The binder covers a largely helical surface of an archaeal dephospho-CoA kinase, where nonpolar side chains lie among arginines and lysines. This enzyme catalyzes the last step in making coenzyme A.

Target sequence: MIITVTGKAGNGKSTVSKILKANLMNANVIRPDIIGIRLLSEPDLRKKLARAFGRQIIVKGKISRRRLANAAFKSKNSLSKLNSISHPAMIQRILNRARRNKISIIDAALFKELKLDRISDVVVLVKAKDEAVRKRLSKSFFRRRKFQSEPKRPDFIIHNNSSLSALNKDVKSVAIAIRKMQGMKQIKLA

The starting design is a 66-residue minibinder: SLEEELDEALEAYEKGDPNAIKMFLDVFSKFVENPEDFADFLESLDDEAFFQLFSFAEKVYEEAEQ

Folding the sequences together gives this model.
């Protein structure tokens, strides 16, 4: 079972994911931001990007973010080419990690970009009011929040606008519902 | 600054301002013309945010073609 926890930066996805993991048996949290940190250092991705954009994007054996960005921003076609290489690489790493547990909780901001609706059994959207989030984020993280998208049809919505105790209670209710869904799938297997 | 222009474009986009797409295209063109002006910004992004920027930029170009 794949559960995706999504929402804009600062909404509390990581807190929700931790509470879900604590209330679901044999669950693990997958963080695409950790996977993303490692993507640009991976030899296979480096080779694909160098073939697509030229070897000049490689400096001292590493991808230059500046040179890659400059090449990709030249046109819609260049951006499409970059995304067609990078998005499958990200989703493949997520799927490989998800095979390790019966339940995988994907803590992801890139829900639409990685088409996580296609692989998620359950989608949990974490929402928070901008005023609450502004107190928690630096200017650069708040800017990142603004160009993130949200799913149109989440299975659950969690509002993180009050206490941690209230959030814990709401997330536990979602975990109970998920356990019922998991139990029904196991009965159906025969 | 270019970061300030990006922030203004993002704010306009959230409000549904019809000029938001043009504001983004202006920012992207300045990035292509002067990549050193964006170096610190790009290095400040984690890898997920870096790839989000490209996905969003593709969406802006698609909307501009409408």
């Amino acid at each position: 079972m794949i559960i995706t926890v999504t929402g804009k930066a600062g909404n509390g996805k990581s807190t929700v994911s931790k509470i879900l993991k604590a209330n679901l048996m044999n669950a693990n949290v997958i963080r695409p931001d950790i996977i993303g940190i490692r993507l640009l250092s991976e030899p296979d991705l480096r080779k694909k990007l160098a073939r697509a954009f030229g070897r000049q994007i490689i400096v001292k054996g590493k991808i230059s973010r500046r040179r890659l960005a400059n090449a990709a921003f030249k046109s819609k076609n260049s951006l499409s080419k970059l995304n067609s290489i990078s998005h499958p690489a990200m989703i493949q790493r997520i799927l490989n990690r998800a095979r390790r547990n019966k339940i995988s909780i994907i803590d992801a901001a890139l829900f639409k970009e990685l088409k996580l609706d296609r692989i998620s059994d359950v989608v949990v959207l974490v929402k928070a009011k901008d005023e609450a989030v502004r107190k928690r984020l630096s200017k650069s993280f708040f800017r990142r929040r603004k160009f993130q998208s949200e799913p149109k049809r989440p299975d659950f919505i969690i509002h993180n606008n009050s206490s941690l105790s209230a959030l814990n209670k709401d997330v536990k209710s979602v975990a109970i519902a998920i356990r019922k869904m998991q139990g029904m799938k196991q009965i159906k297997l025969a | 600054s270019l970061e300030e222009e990006l922030d203004e474009a993002l704010e306009a986009y959230e409000k549904g301002d019809p000029n938001a797409i043009k504001m983004f295209l202006d920012v992207f063109s300045k990035f292509v013309e002067n990549p050193e002006d964006f170096a610190d910004f790009l290095e400040s992004l984690d890898d997920e945010a870096f790839f989000q920027l490209f996905s969003f930029a593709e969406k802006v170009y698609e909307e501009a073609e409408q």

All structures and outcomes here are computed predictions, not experimental measurements. Each mutant carries replacements in the binder and is compared with the reference, the best design so far, which is initially the starting design.

Should we worry about replacing Leu42 with Lys? Yes, binding is predicted to worsen greatly. Leu42, in helix 3, rests against target Ala69 and makes a backbone hydrogen bond to target Arg65. The mutant yields no reliable bound structure, perhaps because it puts a positive charge in a nonpolar spot near an arginine.

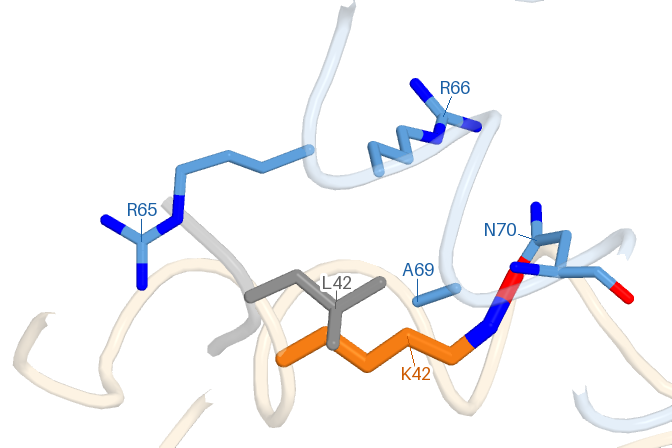
Leu42 to Lys near target Arg65 and Ala69, with the old side chain gray, the new one orange and the target's residues blue. In every panel, a dashed line is a polar contact in that particular model; some don't hold up in repeat predictions, and the text doesn't count them.

What do Leu6 to Tyr, Phe28 to Asn and Phe31 to Leu together do to affinity? They lower it, in the prediction. Tyr6, in helix 1, reaches target Phe147. In helix 2, both new residues still touch target Phe73, but Leu31 loses the contacts Phe31 makes with target Ala69 and Asn70. Thinner aromatic packing may be the cost, though no replacement can be singled out.

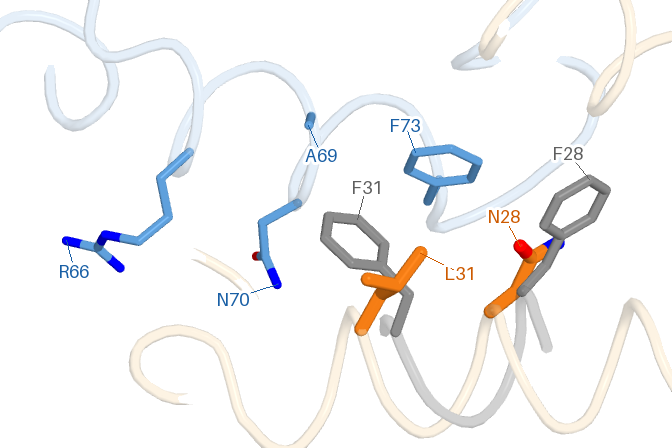
Phe31 to Leu and Phe28 to Asn near target Ala69, Asn70 and Phe73.

What is Phe54 to Tyr likely to do to binding? It is likely to diminish it. This helix 4 ring sits among target Ala69, Ala72, Phe73, Leu79 and Leu82. Tyrosine keeps those neighbors and hydrogen-bonds to the Ala69 backbone, while binder Asp46 loses its salt bridge to target Arg144. The new bond may not repay the cost of burying a hydroxyl in so nonpolar a pocket.

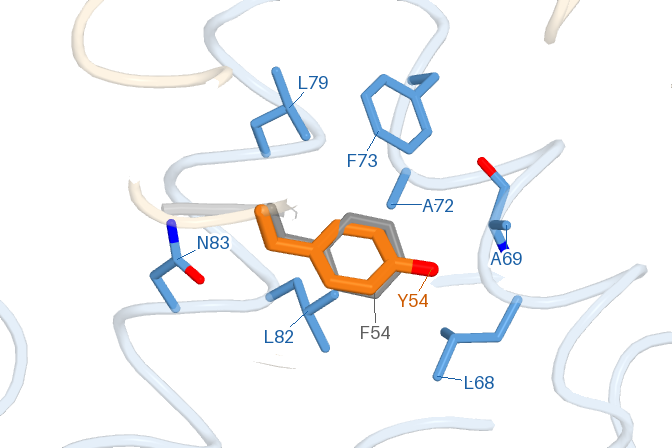
Phe54 to Tyr among target Ala69, Ala72, Phe73, Leu79 and Leu82.

Does Asp47 to Met hurt binding? No, it is predicted to help greatly, and this mutant becomes the reference. At the start of helix 4, Asp47 forms a salt bridge with target Arg65 and a hydrogen bond to the target Ile37 backbone, but also lies against target Gly36, Ile37 and Leu40. Methionine gives up both polar bonds and packs against all these residues and target Asp33. Next door, binder Glu48 gains a hydrogen bond to the target Leu110 backbone. A flexible, nonpolar chain appears to suit this patch better than a charge.

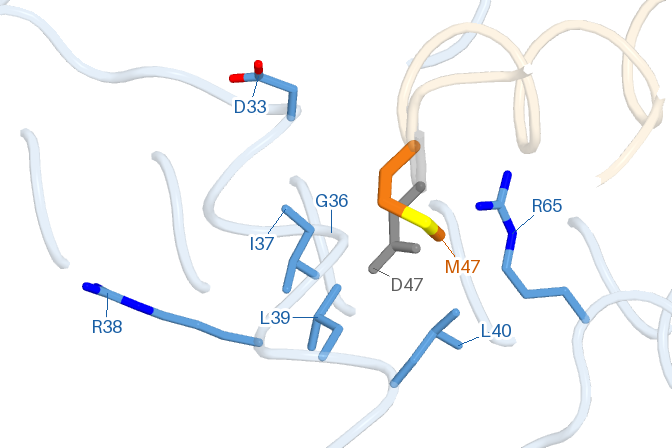
Asp47 to Met beside target Asp33, Gly36, Ile37, Leu40 and Arg65.

Is Glu58 to Arg a cause for concern? Yes, the model expects weaker binding. Glu58, in helix 4, hydrogen-bonds to target Ser80 and Asn83. Arginine keeps the Ser80 bond and touches target Leu79, but loses Asn83. Binder Ser55 also loses its hydrogen bond to target His87, suggesting a disturbed polar network.

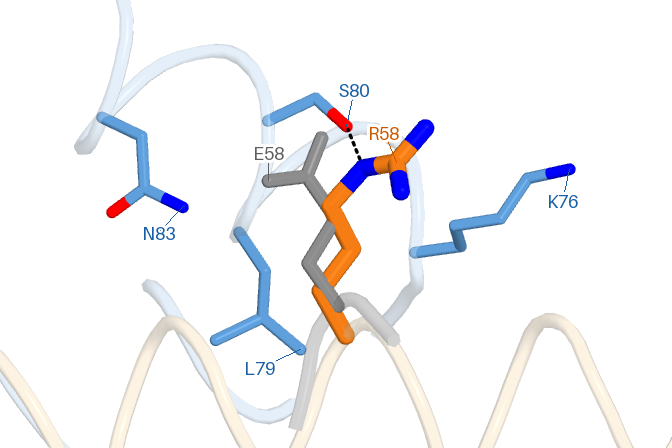
Glu58 to Arg near target Leu79, Ser80 and Asn83.

How does Met47 to Trp affect affinity? It lowers the predicted affinity. Tryptophan keeps most of methionine's partners but loses target Asp33, and binder Glu48 slips away from target Pro32 and Ala108. The rigid ring may be too bulky to let this end of the helix settle.

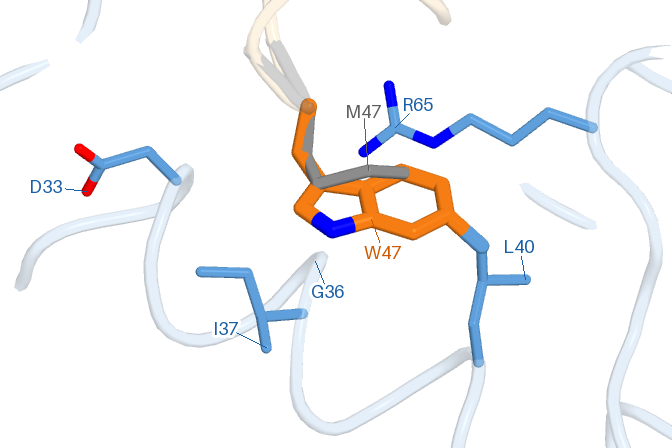
Met47 to Trp beside target Asp33, Gly36, Ile37, Leu40 and Arg65.

What should we expect from Glu48 to Phe? Binding is likely to diminish sharply. Although close to the like charge of target Asp33, Glu48 hydrogen-bonds to the backbone of the target loop at Ala109 and Leu110. Phenylalanine reaches target Met90 and Leu114 but cannot make those bonds, and binder Gln52 loses its own bond to Ala109. The added nonpolar contact apparently cannot replace this anchoring.

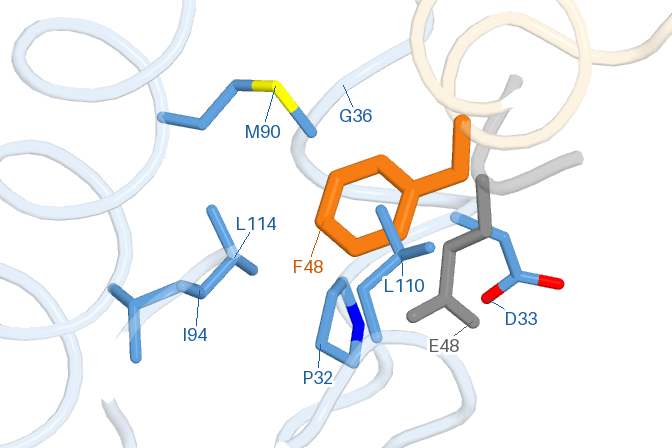
Glu48 to Phe near target Pro32, Asp33, Met90, Leu110 and Leu114.

Does Glu58 to Lys harm binding? Yes, it is predicted to weaken it. Lysine lies against target Leu79 and Ser80 without either of glutamate's hydrogen bonds, and the bond from binder Ser55 to target His87 again disappears. Together with the arginine mutant, this suggests the site prefers a hydrogen-bond acceptor to a long, positive side chain.

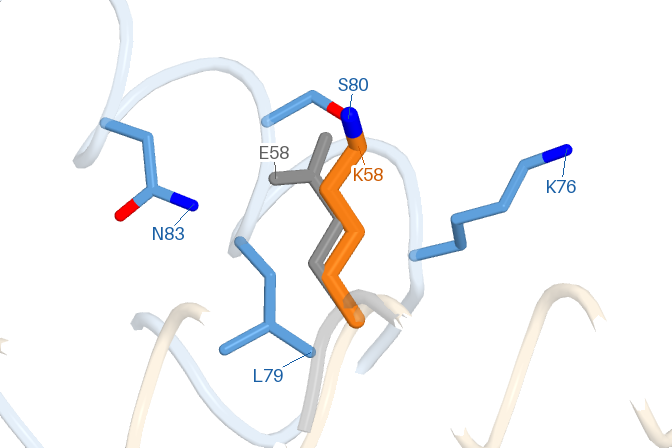
Glu58 to Lys near target Leu79, Ser80 and Asn83.

Should we worry about Glu14 to Arg? No, the prediction leaves binding about the same. Glu14, in helix 1, touches target Lys146, whereas arginine finds no lasting partner. That contact seems dispensable, and the reference keeps Glu14.

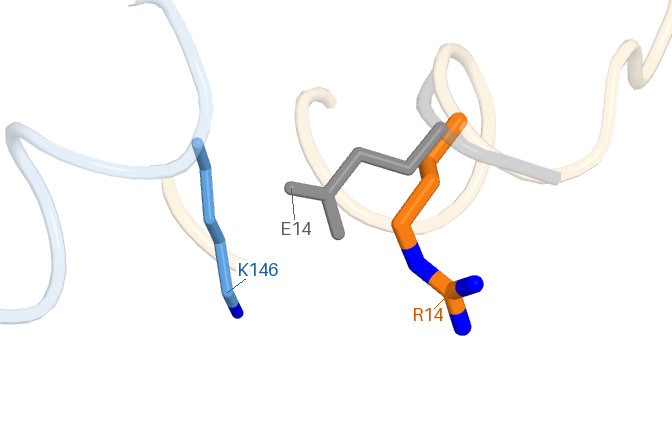
Glu14 to Arg near target Lys146.

What does Glu48 to Leu do to affinity? It lowers the computed affinity greatly. Leucine still touches target Pro32, Asp33 and Leu110, but loses target Ala108 and Ala109 and the hydrogen bonds to the loop backbone. Since it fares badly despite being smaller than phenylalanine, the missing polar group is a likelier cause than bulk.

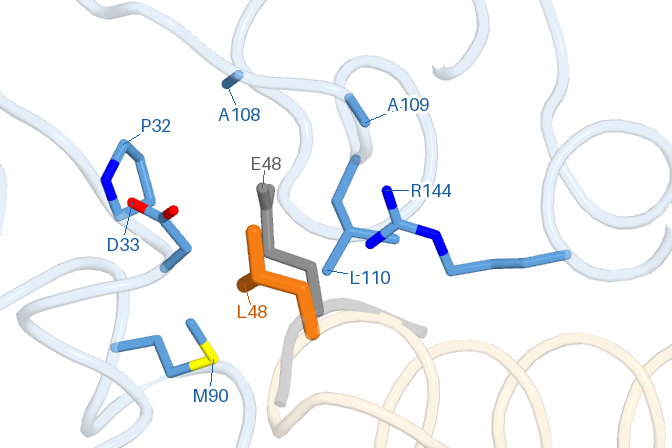
Glu48 to Leu near target Pro32, Asp33, Ala109 and Leu110.

What are Asp7 to Tyr, Glu48 to Gln and Phe54 to Tyr likely to do together? They are likely to diminish binding severely. No trustworthy complex emerges, so the new contacts are unknown. The mutant removes the acid that pairs helix 1 with target Arg143, neutralizes the anchor at the target loop and repeats a tyrosine that is unfavorable alone. Their shares of the loss cannot be separated.

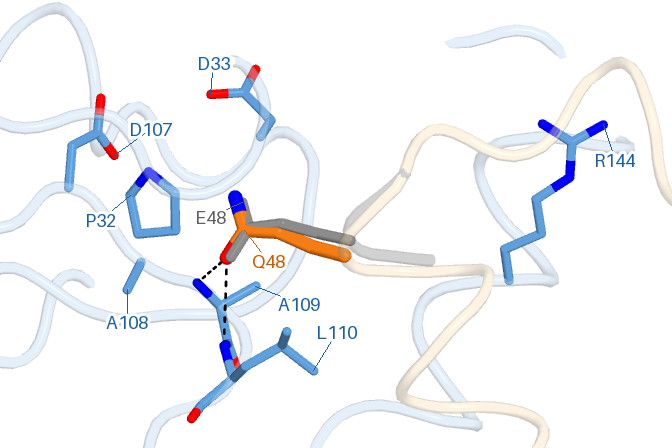
Glu48 to Gln near target Asp33, Ala108, Ala109 and Leu110.

Do Leu6 to Asp, Glu11 to Lys and Ala49 to Thr hurt binding? Yes, they are predicted to hurt it badly. In the reference, Leu6 and Glu11 only graze target Arg143 and Lys146, respectively, and Ala49 rests against target Arg144. The model cannot place the mutant with confidence, and these modest contacts do not explain so large a loss.

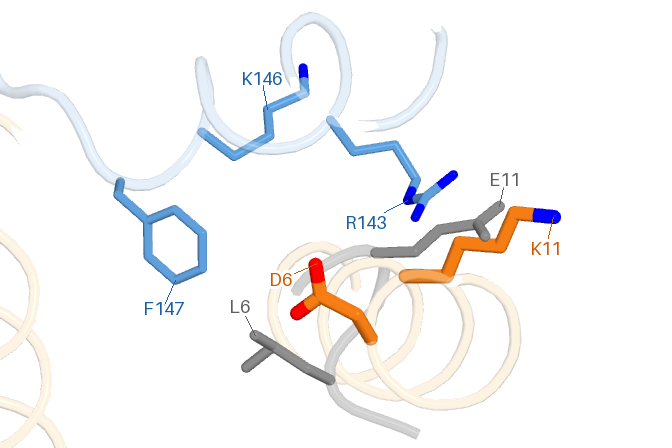
Leu6 to Asp and Glu11 to Lys near target Arg143, Lys146 and Phe147.

Is Leu53 to Arg anything to worry about? Yes, binding is predicted to become much worse. Leu53, in helix 4, lies against target Phe73. Arginine touches target Phe147 instead, and binder Gln52 loses its hold on target Ala109. Salt bridges appear elsewhere, but a charge seems poorly suited to this aromatic neighborhood.

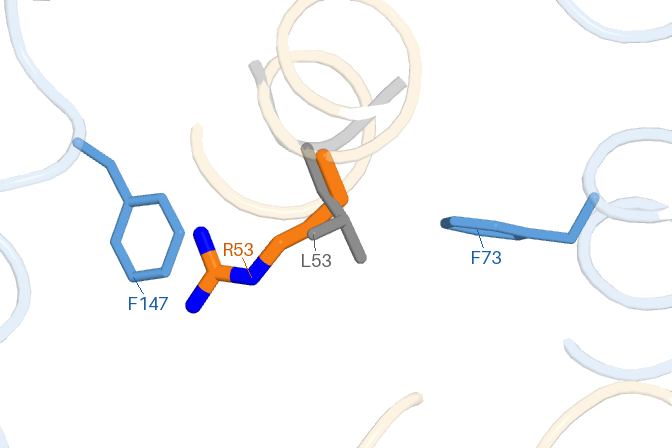
Leu53 to Arg near target Phe73 and Phe147.

What do Ser44 to Glu, Phe50 to Tyr and Ala57 to Gly do to affinity? Together they raise the predicted affinity, and this mutant becomes the reference. Ser44, in helix 3, has no steady target partner, while Glu44 hydrogen-bonds to target Ser140 and makes a backbone hydrogen bond with target Arg144. Tyr50 trades contact with target Leu68 for a hydrogen bond to the target Arg65 backbone. Gly57 only brushes target Phe73 and Leu79, which alanine packs against. The new bonds may outweigh the lost packing, but the credit belongs to the set.

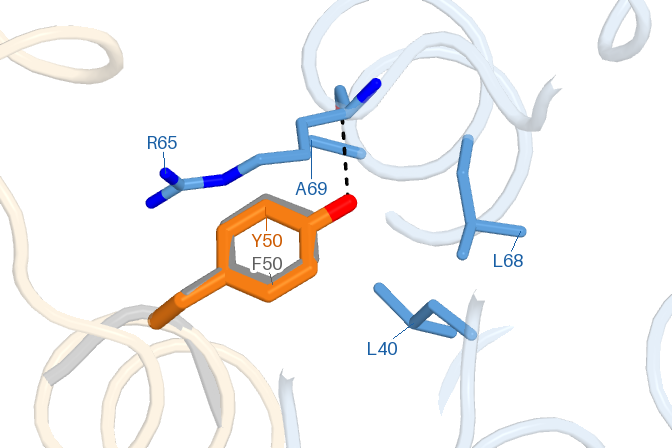
Phe50 to Tyr near target Arg65, Leu68 and Ala69.

What is Ala49 to Met likely to do to binding? Likely very little, so the reference keeps Ala49. Methionine exchanges alanine's contact with target Arg144 for target Phe141 and Gln148, while the Arg144 salt bridge passes from binder Asp46 to binder Glu3. Gains and losses may roughly cancel.

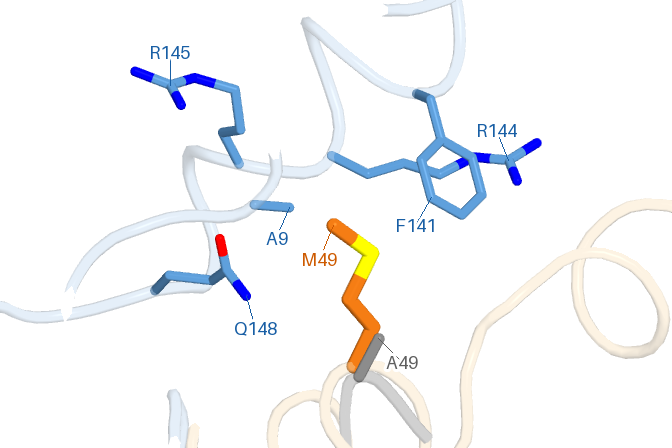
Ala49 to Met near target Phe141, Arg144 and Gln148.

The best design overall carries Asp47 to Met, Ser44 to Glu, Phe50 to Tyr and Ala57 to Gly. It is predicted to bind far better than the starting design, with a confidently modelled interface.

Final sequence: SLEEELDEALEAYEKGDPNAIKMFLDVFSKFVENPEDFADFLEELDMEAYFQLFSFGEKVYEEAEQ

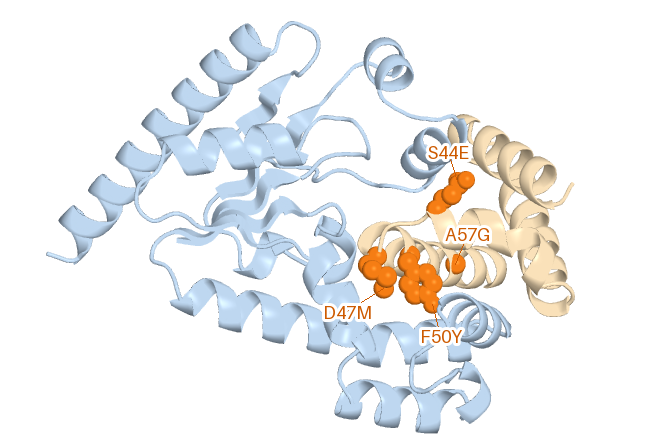
The final complex, with the target pale blue, the binder pale orange and the side chains that differ from the start as orange spheres.

For this target, the predictions favor a binder whose helix 4 carries most of the interface. They favor flexible, nonpolar methionine at position 47, against target Ile37 and Leu40, and Leu53 and Phe54 against target Phe73. Leu42 suits the spot by target Ala69, and Phe28 and Phe31 are worth keeping beside Phe73, though they are tested only in combination.

The favored polar anchors are Glu48, at the target's Ala109 and Leu110 backbone, and Glu58, at target Ser80 and Asn83. Glu44, Tyr50 and Gly57 are supported only as a group, while positions 14 and 49 each tolerate the replacement tested alone there. The predictions argue against positive charges at 42, 53 and 58, aspartate or tryptophan at 47, nonpolar side chains at 48, and a hydroxyl on the ring at 54.